Designing a minibinder against nicotianamine synthase

The target is nicotianamine synthase from Proteinivorax, possibly a single domain of it: MGLSQFTQWCECKISSIAPARALYSFLYKKAVMEEIELAEVSESDNVLFIGGGAVPYTSIYIAEKCNKITVIDCNKCCVSKAQSLLKKLKVGNIEVKNVDGQDYDFSPYNVIFVPLQAEPKKEILKSIALTADREAKILIRAPKASCKCYTPIENIPAKLEKFKKLKQITFDKTFLCRAKDIKA

The starting binder has 63 residues: QFSLEEALKILKFIFKFLFKEIFKELNSSSSPGSSDDERREYFEPFFFFVSQLFENIFLKYSD

Computed backbone of the complex, before any changes:
């Protein structure tokens, strides 16, 4: 089991524990708010988050700022848990789908979040380039050099426009590009 | 909003909980006498996961 898959397993396991969910969400809130600002997310935007897993807490913050957010994840168990949680919380503008980001239609979305654990990045970005609106905004988290388990930013096949520096342990920047800037 | 003390108590609970879940996975293996290599496959990434949460807590409260 790779580190990315093990992290998803851990997140899925703790998703049933309310204090753990709240702490996890608290730790990532500032980074997500900076990313919302970077992409200038508005109430009219349809947002996609790739690999949100069983704990879609940062998606709740995004949902407060946009029209609708869709979370996709290839892990059926994680999706099932996230759907159950969102039903209990009665959040109306979040949808969770069990799909593979390598073979998905991204045309409905104005803003797409690509977190560290969304792999393989090359194939996911190719899928975005093939289907997304050319002006769709793509947010790509860049790992710190010390986090060698994720695709480094220099290997991302896209012309990157700008970034924000973020204080997170596994990543320190999030980059913005447009779907038209992906080199696929 | 979390105080540092509250955050560390929750992290301690997460650590204990995940530690038990890993032993459930190891004990549900049909292989008798699970190897040290199998234990390393679970516990090395587990300690990395918990360590990064721990460091993220201290980063949050260091300023």
């Amino acid at each position: 089991m790779g580190l990315s898959q093990f992290t998803q397993w851990c997140e899925c396991k703790i998703s049933s524990i309310a204090p753990a969910r709240a702490l996890y969400s608290f730790l990532y809130k500032k980074a997500v708010m900076e990313e919302i600002e970077l992409a200038e997310v508005s109430e009219s935007d349809n947002v996609l988050f790739i690999g949100g897993g069983a704990v879609p807490y940062t998606s709740i913050y995004i949902a407060e700022k946009c029209n609708k957010i869709t979370v996709i994840d290839c892990n059926k168990c994680c999706v099932s848990k996230a759907q159950s949680l969102l039903k209990k919380l009665k959040v109306g503008n979040i949808e969770v789908k069990n799909v593979d980001g390598q073979d998905y239609d991204f045309s409905p979305y104005n803003v797409i979040f690509v977190p560290l654990q969304a792999e393989p990045k090359k194939e996911i970005l190719k899928s975005i380039a093939l289907t997304a609106d050319r002006e769709a905004k793509i947010l790509i988290r860049a790992p710190k050099a010390s986090c060698k388990c994720y695709t480094p930013i220099e290997n991302i096949p896209a012309k990157l426009e700008k970034f924000k520096k973020l204080k997170q342990i596994t990543f320190d920047k999030t980059f913005l590009c447009r779907a038209k800037d992906i080199k696929a | 909003q979390f105080s540092l003390e509250e955050a560390l108590k929750i992290l301690k609970f997460i650590f204990k909980f995940l530690f038990k879940e890993i032993f459930k996975e190891l004990n549900s293996s049909s292989s008798p006498g699970s190897s040290d290599d199998e234990r390393r496959e679970y516990f090395e990434p587990f300690f990395f996961f918990v360590s990064q949460l721990f460091e993220n807590i201290f980063l949050k409260y260091s300023d």

The site is largely helical. It includes the target's Leu3, Phe6, Trp9, Cys10 and Lys13, a mostly hydrophobic stretch from Ile14 to Tyr28, and a loop from Lys167 to Thr170. The binder meets it with two helices. All structures and binding effects here are computed predictions, not experimental findings. Each step swaps one or more binder residues in the parent sequence, the best design so far.

Glu25, in the binder's first helix, rests against the target's Trp9. What does Glu25Ser do?

Prediction: The variant scores below the parent sequence. Serine hardly reaches Trp9, suggesting that the longer glutamate helps cover the ring.

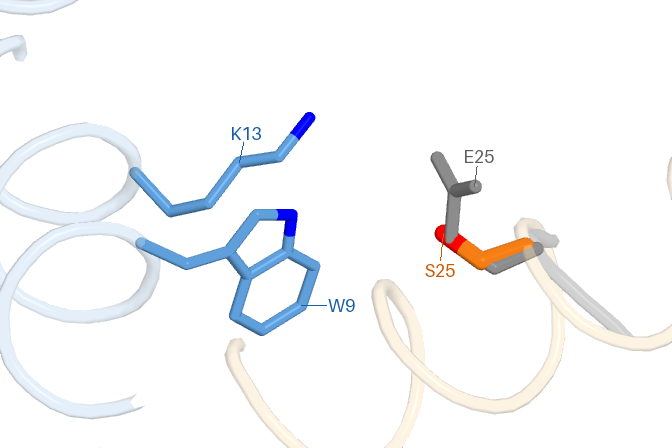
Glu25Ser beside the target's Trp9 and Lys13, with the old side chain gray, the new one orange and target residues blue. These views use one predicted model apiece and draw its polar contacts as dashes; some don't hold up in repeat predictions, and the text doesn't count them.

Leu53, in the binder's second helix, packs against the target's Tyr24. How does Leu53Met fare?

Prediction: The swap is deleterious. Methionine still meets Tyr24, but the binder's Phe49 loses the target's Thr7, Cys10 and Glu11. Despite new contacts elsewhere, the flexible chain may seat this helix less well.

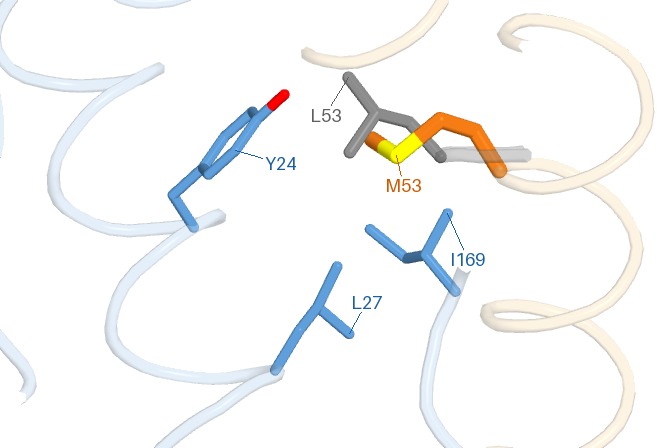
Leu53Met with the target's Tyr24, Leu27 and Ile169.

The binder's first-helix Glu21 lies against the target's Trp9 and Lys13, forming a salt bridge with the lysine. What follows from Glu21Asp?

Prediction: It scores far below the parent sequence, and the model cannot place the binder with confidence. Aspartate keeps the charge but is one carbon shorter, so reach probably matters. It is also less favorable in a helix.

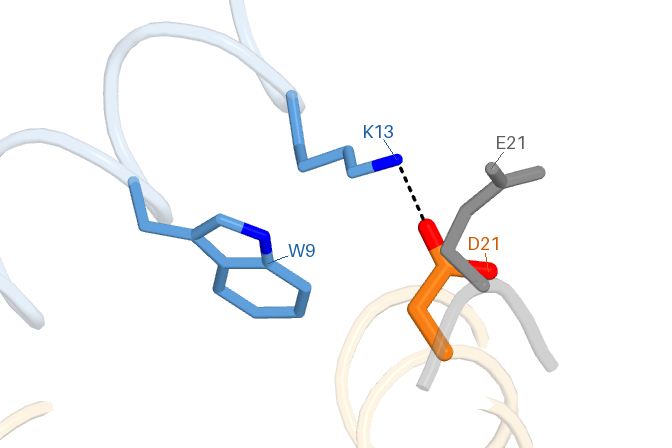
Glu21Asp with the target's Trp9 and Lys13.

Phe2, in the binder's opening loop, contacts the target's Ala22, Leu23 and Phe26. First-helix Ala7 grazes the target's Leu23, and second-helix Pro45 meets its Phe6. What if Phe2Tyr, Ala7Gln and Pro45Gly come together?

Prediction: The trio is strongly deleterious, leaving no reliable binding arrangement. Polar groups beside a hydrophobic patch or a flexible glycine in the helix could be responsible, but their effects cannot be separated.

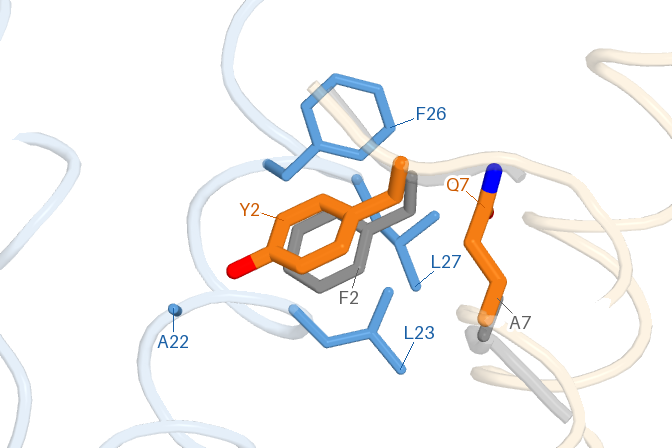
Phe2Tyr and Ala7Gln with the target's Ala22, Leu23, Phe26 and Leu27.

Near the end of the binder's second helix, Lys60 leans on the target's Phe26. Where does Lys60Thr land?

Prediction: It scores above the parent sequence and is carried forward. Threonine only brushes the target's Phe26 and Leu27, while the binder's Ala7 gains the target's Leu23 and its Phe49 trades the target's Glu11 for Tyr24. Removing a long, positive side chain near the target's Lys30 may let the binder settle better.

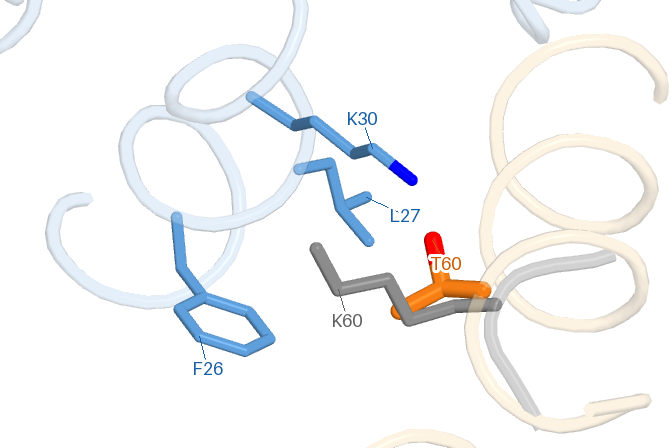
Lys60Thr with the target's Phe26, Leu27 and Lys30.

The binder's second-helix Phe49 now spans the target's Thr7, Cys10 and Tyr24. What is the effect of Phe49Leu?

Prediction: The swap is deleterious. Leucine keeps the target's Cys10 and picks up Phe6, but gives up Thr7 and Tyr24. It seems too small to bridge the two target helices as the ring does.

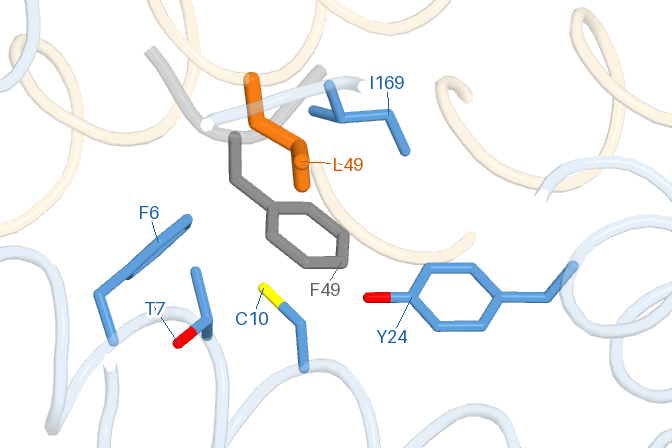
Phe49Leu with the target's Phe6, Thr7, Cys10 and Tyr24.

The binder's first-helix Ile14 touches the target's Ala20, while its second-helix Phe48 and Leu53 touch the target's Leu3 and Tyr24, respectively. How do Ile14Trp, Phe48Val and Leu53Tyr perform together?

Prediction: They score far below the parent sequence, with no dependable docked structure. Crowding by two larger rings or lost cover over Leu3 is plausible, though no single swap can be blamed.

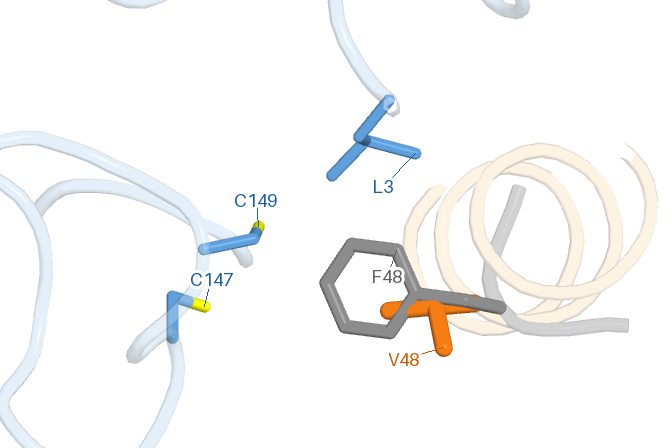
Phe48Val, laid onto the earlier design's pose, with the target's Leu3, Cys147 and Cys149.

The binder's first-helix Phe17 covers the target's Lys13, Ile14 and Ile17. Its Glu21 pairs with that lysine, and its Leu53 meets the target's Tyr24. What comes of Phe17Tyr, Glu21Asn and Leu53Phe?

Prediction: The set is strongly deleterious. The new tyrosine loses the target's Ile14, and asparagine keeps its packing but cannot form the salt bridge. The new phenylalanine adds the target's Leu27, while the binder's Phe49 loses the target's Thr7 and Tyr24. Any of these changes may contribute.

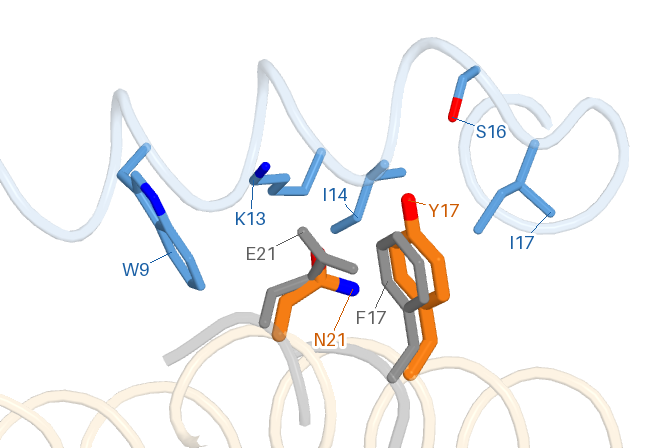
Phe17Tyr and Glu21Asn with the target's Trp9, Lys13, Ile14 and Ile17.

Ile57, on the binder's second helix, sits against the target's Leu27. What about Ile57Leu?

Prediction: The swap is neutral, and the parent sequence stays. Contact with Leu27 fades, but the binder's Leu11 gains the target's Leu23, perhaps in compensation.

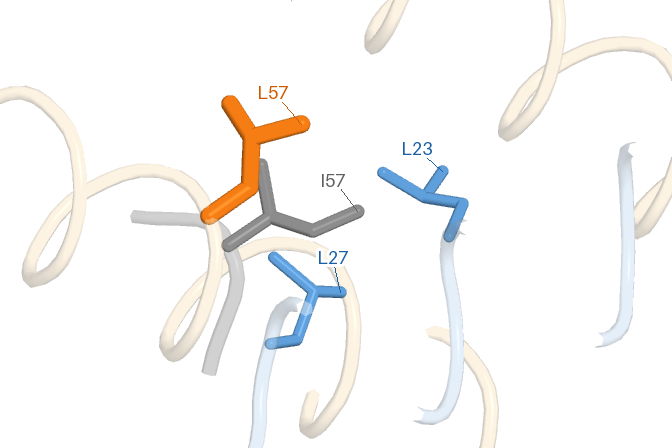
Ile57Leu with the target's Leu23 and Leu27.

The binder's first-helix Ile10 contacts the target's Pro19, Ala20 and Leu23. Its Glu21 bridges to the target's Lys13, and its Phe49 spans the target's Thr7, Cys10 and Tyr24. What happens with Ile10Thr, Glu21Ile and Phe49Ile?

Prediction: This variant falls far below the parent sequence. Threonine loses Ala20, position 21 loses its salt bridge, and position 49 retains only Thr7. The losses fit the earlier single swaps at 21 and 49, although each one's share is unknown.

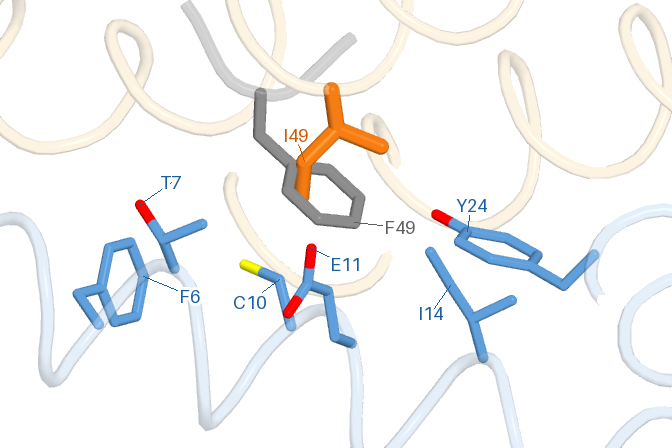
Phe49Ile with the target's Thr7, Cys10, Ile14 and Tyr24.

Pro45, early in the binder's second helix, contacts the target's Phe6. What does Pro45Asn bring?

Prediction: The swap is beneficial and joins the parent sequence. Asparagine keeps the target's Phe6, adds Leu3 and hydrogen-bonds to the backbone of Met1. The binder's Tyr42 also reaches Phe6. The wider packing may explain the gain, as may replacing proline, which lacks the backbone hydrogen that helices use for bonding.

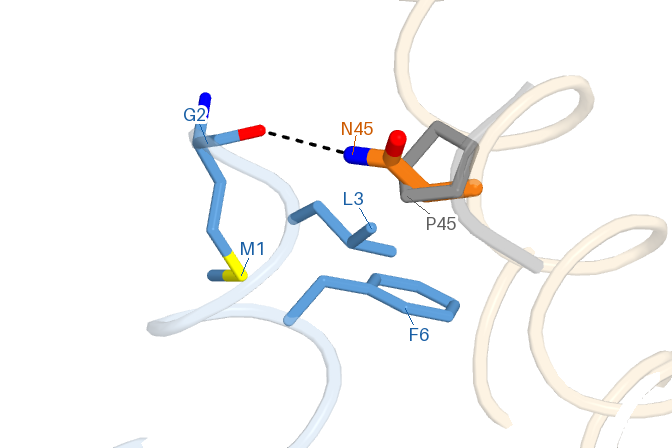
Pro45Asn with the target's Met1, Leu3 and Phe6.

Along the binder's second helix, Phe46 meets the target's Phe6 and Gln52 meets its Ile169. The binder's Asn56 touches the target's Leu27 and Ile169 and hydrogen-bonds to Gln168. How do Phe46Leu, Gln52Val and Asn56Gln fare as a group?

Prediction: They score above the parent sequence, and all three are kept. Leucine holds Phe6, and valine packs against both Ile169 and Thr170. The longer glutamine touches Leu27, Gln168 and Ile169, and hydrogen-bonds to the backbone of the target's Lys167 and Ile169. A closer fit to this loop is a likely reason, though no swap is tested alone. The binder's Asn45 loses its bond to the target's Met1, so that bond appears dispensable.

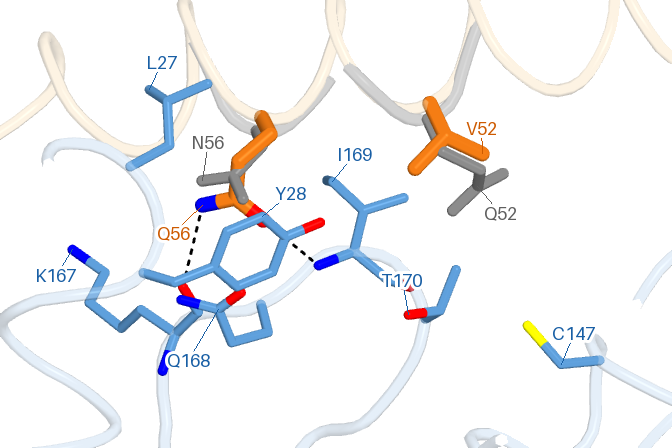
Asn56Gln and Gln52Val with the target's Leu27, Lys167, Gln168, Ile169 and Thr170.

In this new parent sequence, the binder's Phe49 still touches the target's Thr7, Cys10 and Tyr24. How does Phe49Leu behave here?

Prediction: Again it is deleterious. Leucine contacts only the target's Phe6 and Cys10, supporting the idea that this position needs the ring's reach.

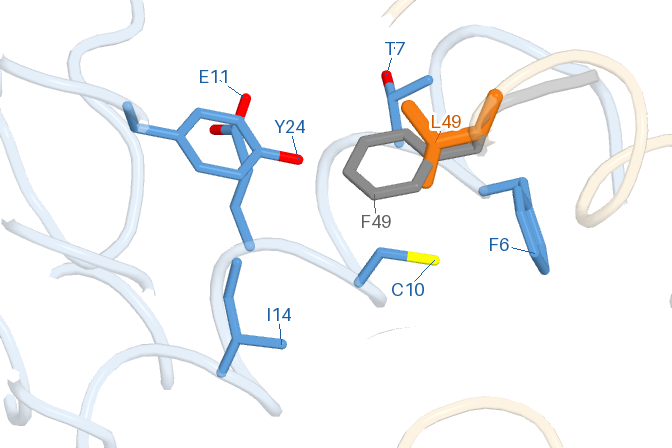
Phe49Leu with the target's Phe6, Thr7, Cys10 and Tyr24.

Next door, the binder's Phe48 lies against the target's Leu3. What does Phe48Tyr do?

Prediction: It scores level with the parent sequence and is not adopted. The ring still covers Leu3, and the added hydroxyl apparently neither helps nor interferes.

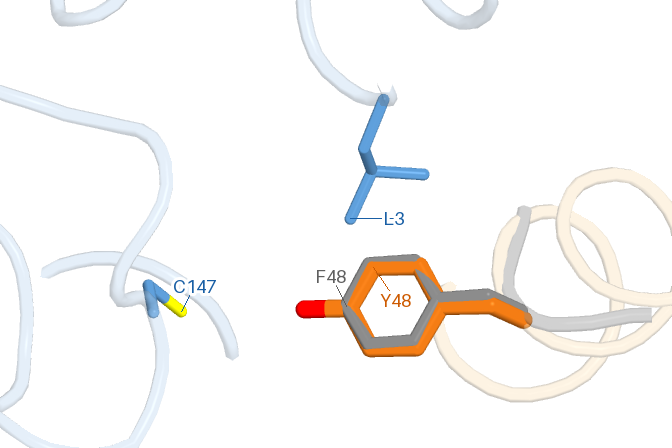
Phe48Tyr with the target's Leu3 and Cys147.

Leu11, in the binder's first helix, only skims the target's Leu23. What is the result of Leu11Tyr?

Prediction: The swap is neutral, leaving the parent sequence unchanged. Tyrosine makes similarly faint contact, so the position probably lies too far out to matter much.

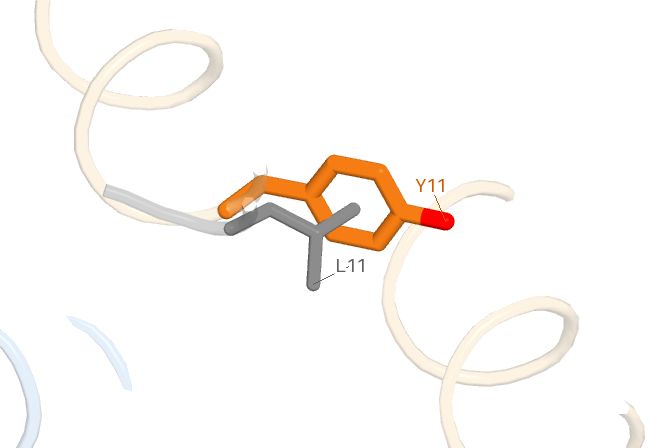
Leu11Tyr, with no target residue close enough to be drawn.

The binder's Gln56 nestles against the target's Leu27, Gln168 and Ile169 and bonds to the loop's backbone. How does Gln56Tyr fare?

Prediction: It scores far below the parent sequence, and the binder's placement becomes uncertain. A bulky ring probably cannot fit this space or reproduce the amide's hydrogen bonds.

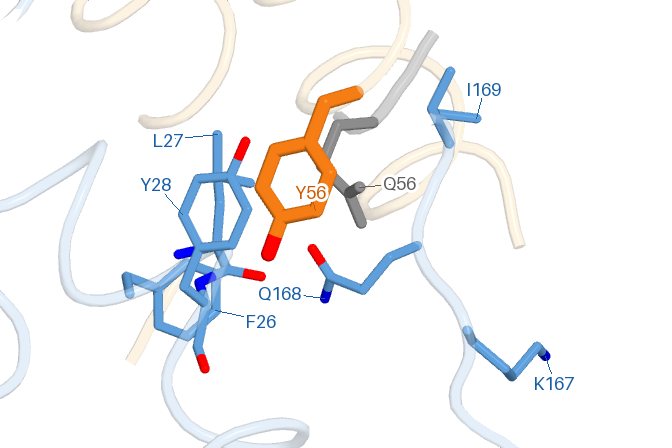
Gln56Tyr, laid onto the earlier design's pose, with the target's Leu27, Lys167, Gln168 and Ile169.

The binder's Glu21 pairs with the target's Lys13, while its second-helix Leu46 and Tyr61 touch the target's Phe6 and Phe26, respectively. What follows from Glu21Thr, Leu46Ala and Tyr61Gln?

Prediction: Together they are deleterious. Threonine keeps the target's Trp9 and Lys13 without a salt bridge, alanine loses Phe6, and glutamine finds no lasting partner. The binder's Glu25 takes over the bridge to Lys13, which may explain why the drop is smaller than in other variants lacking Glu21.

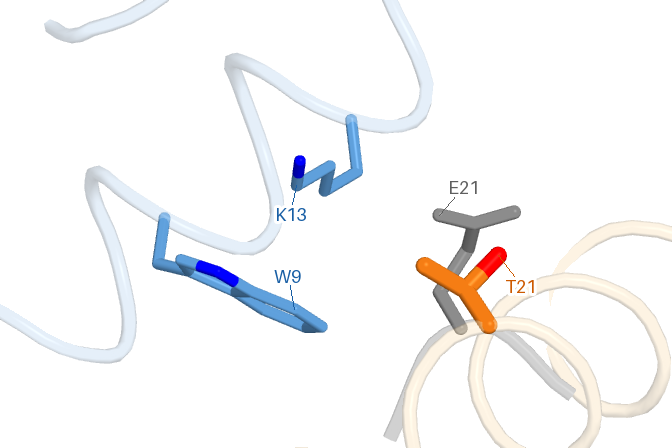
Glu21Thr with the target's Trp9 and Lys13.

The binder's Leu53 still packs against the target's Tyr24. Where does Leu53Trp land?

Prediction: The variant scores below the parent sequence. Tryptophan reaches the target's Ile14, Leu23, Tyr24 and Leu27, but the binder's Phe49 loses the target's Tyr24 and its Thr60 loses the target's Phe26. As with methionine and phenylalanine here, the replacement seems to disturb the packing of Phe49, so touching more residues need not mean a better fit.

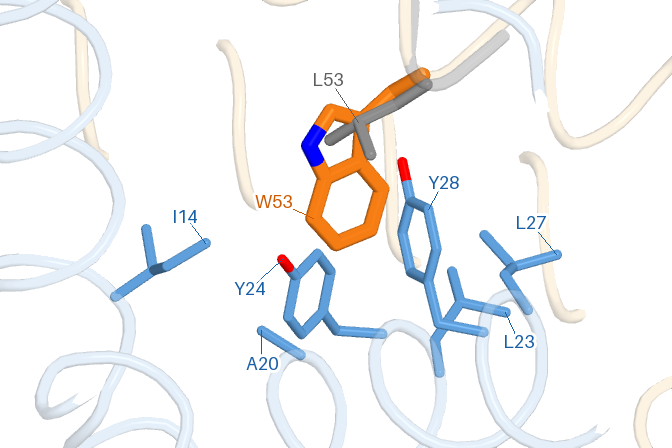
Leu53Trp with the target's Ile14, Leu23, Tyr24 and Leu27.

The best design overall carries Pro45Asn, Phe46Leu, Gln52Val, Asn56Gln and Lys60Thr, all in the second helix. It is predicted to score far above the start, with a confidently modelled interface.

Its sequence is: QFSLEEALKILKFIFKFLFKEIFKELNSSSSPGSSDDERREYFENLFFFVSVLFEQIFLTYSD

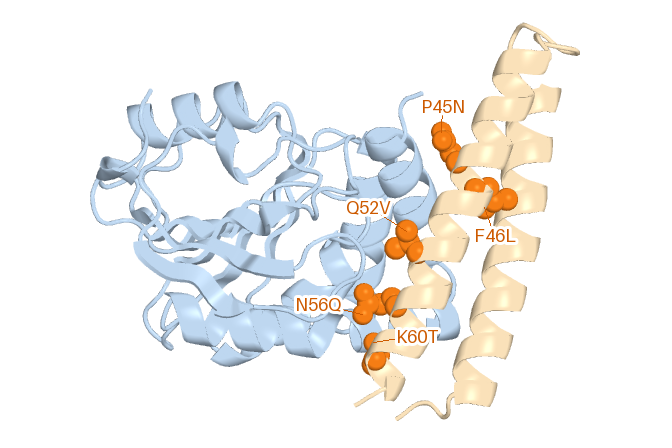
The final complex, with the target pale blue, the binder pale orange and the side chains that differ from the start as orange spheres.

What does this target want from a binder? The predictions favor a broad hydrophobic face with a few well-placed polar groups. The clearest preferences, from single swaps, are binder Glu21 for the target's Lys13, Glu25 over serine near the target's Trp9, Phe49 across the target's Thr7, Cys10 and Tyr24, and Leu53 against that same tyrosine. Binder position 56 suits an amide, with glutamine reaching the backbone of the target's loop. Asparagine is preferred to proline at binder position 45, and threonine to lysine at 60.

The binder's Phe2, Ile10, Ile14, Phe17, Leu46, Val52 and Tyr61 supply further packing, though they are changed only in groups. There is some freedom at binder position 48 (phenylalanine or tyrosine), 57 (isoleucine or leucine) and 11 (leucine or tyrosine). The predictions argue against shortening the binder's acid at 21, replacing its ring at 49 with a smaller aliphatic side chain, putting methionine or tryptophan at 53, or placing a bulky ring at 56.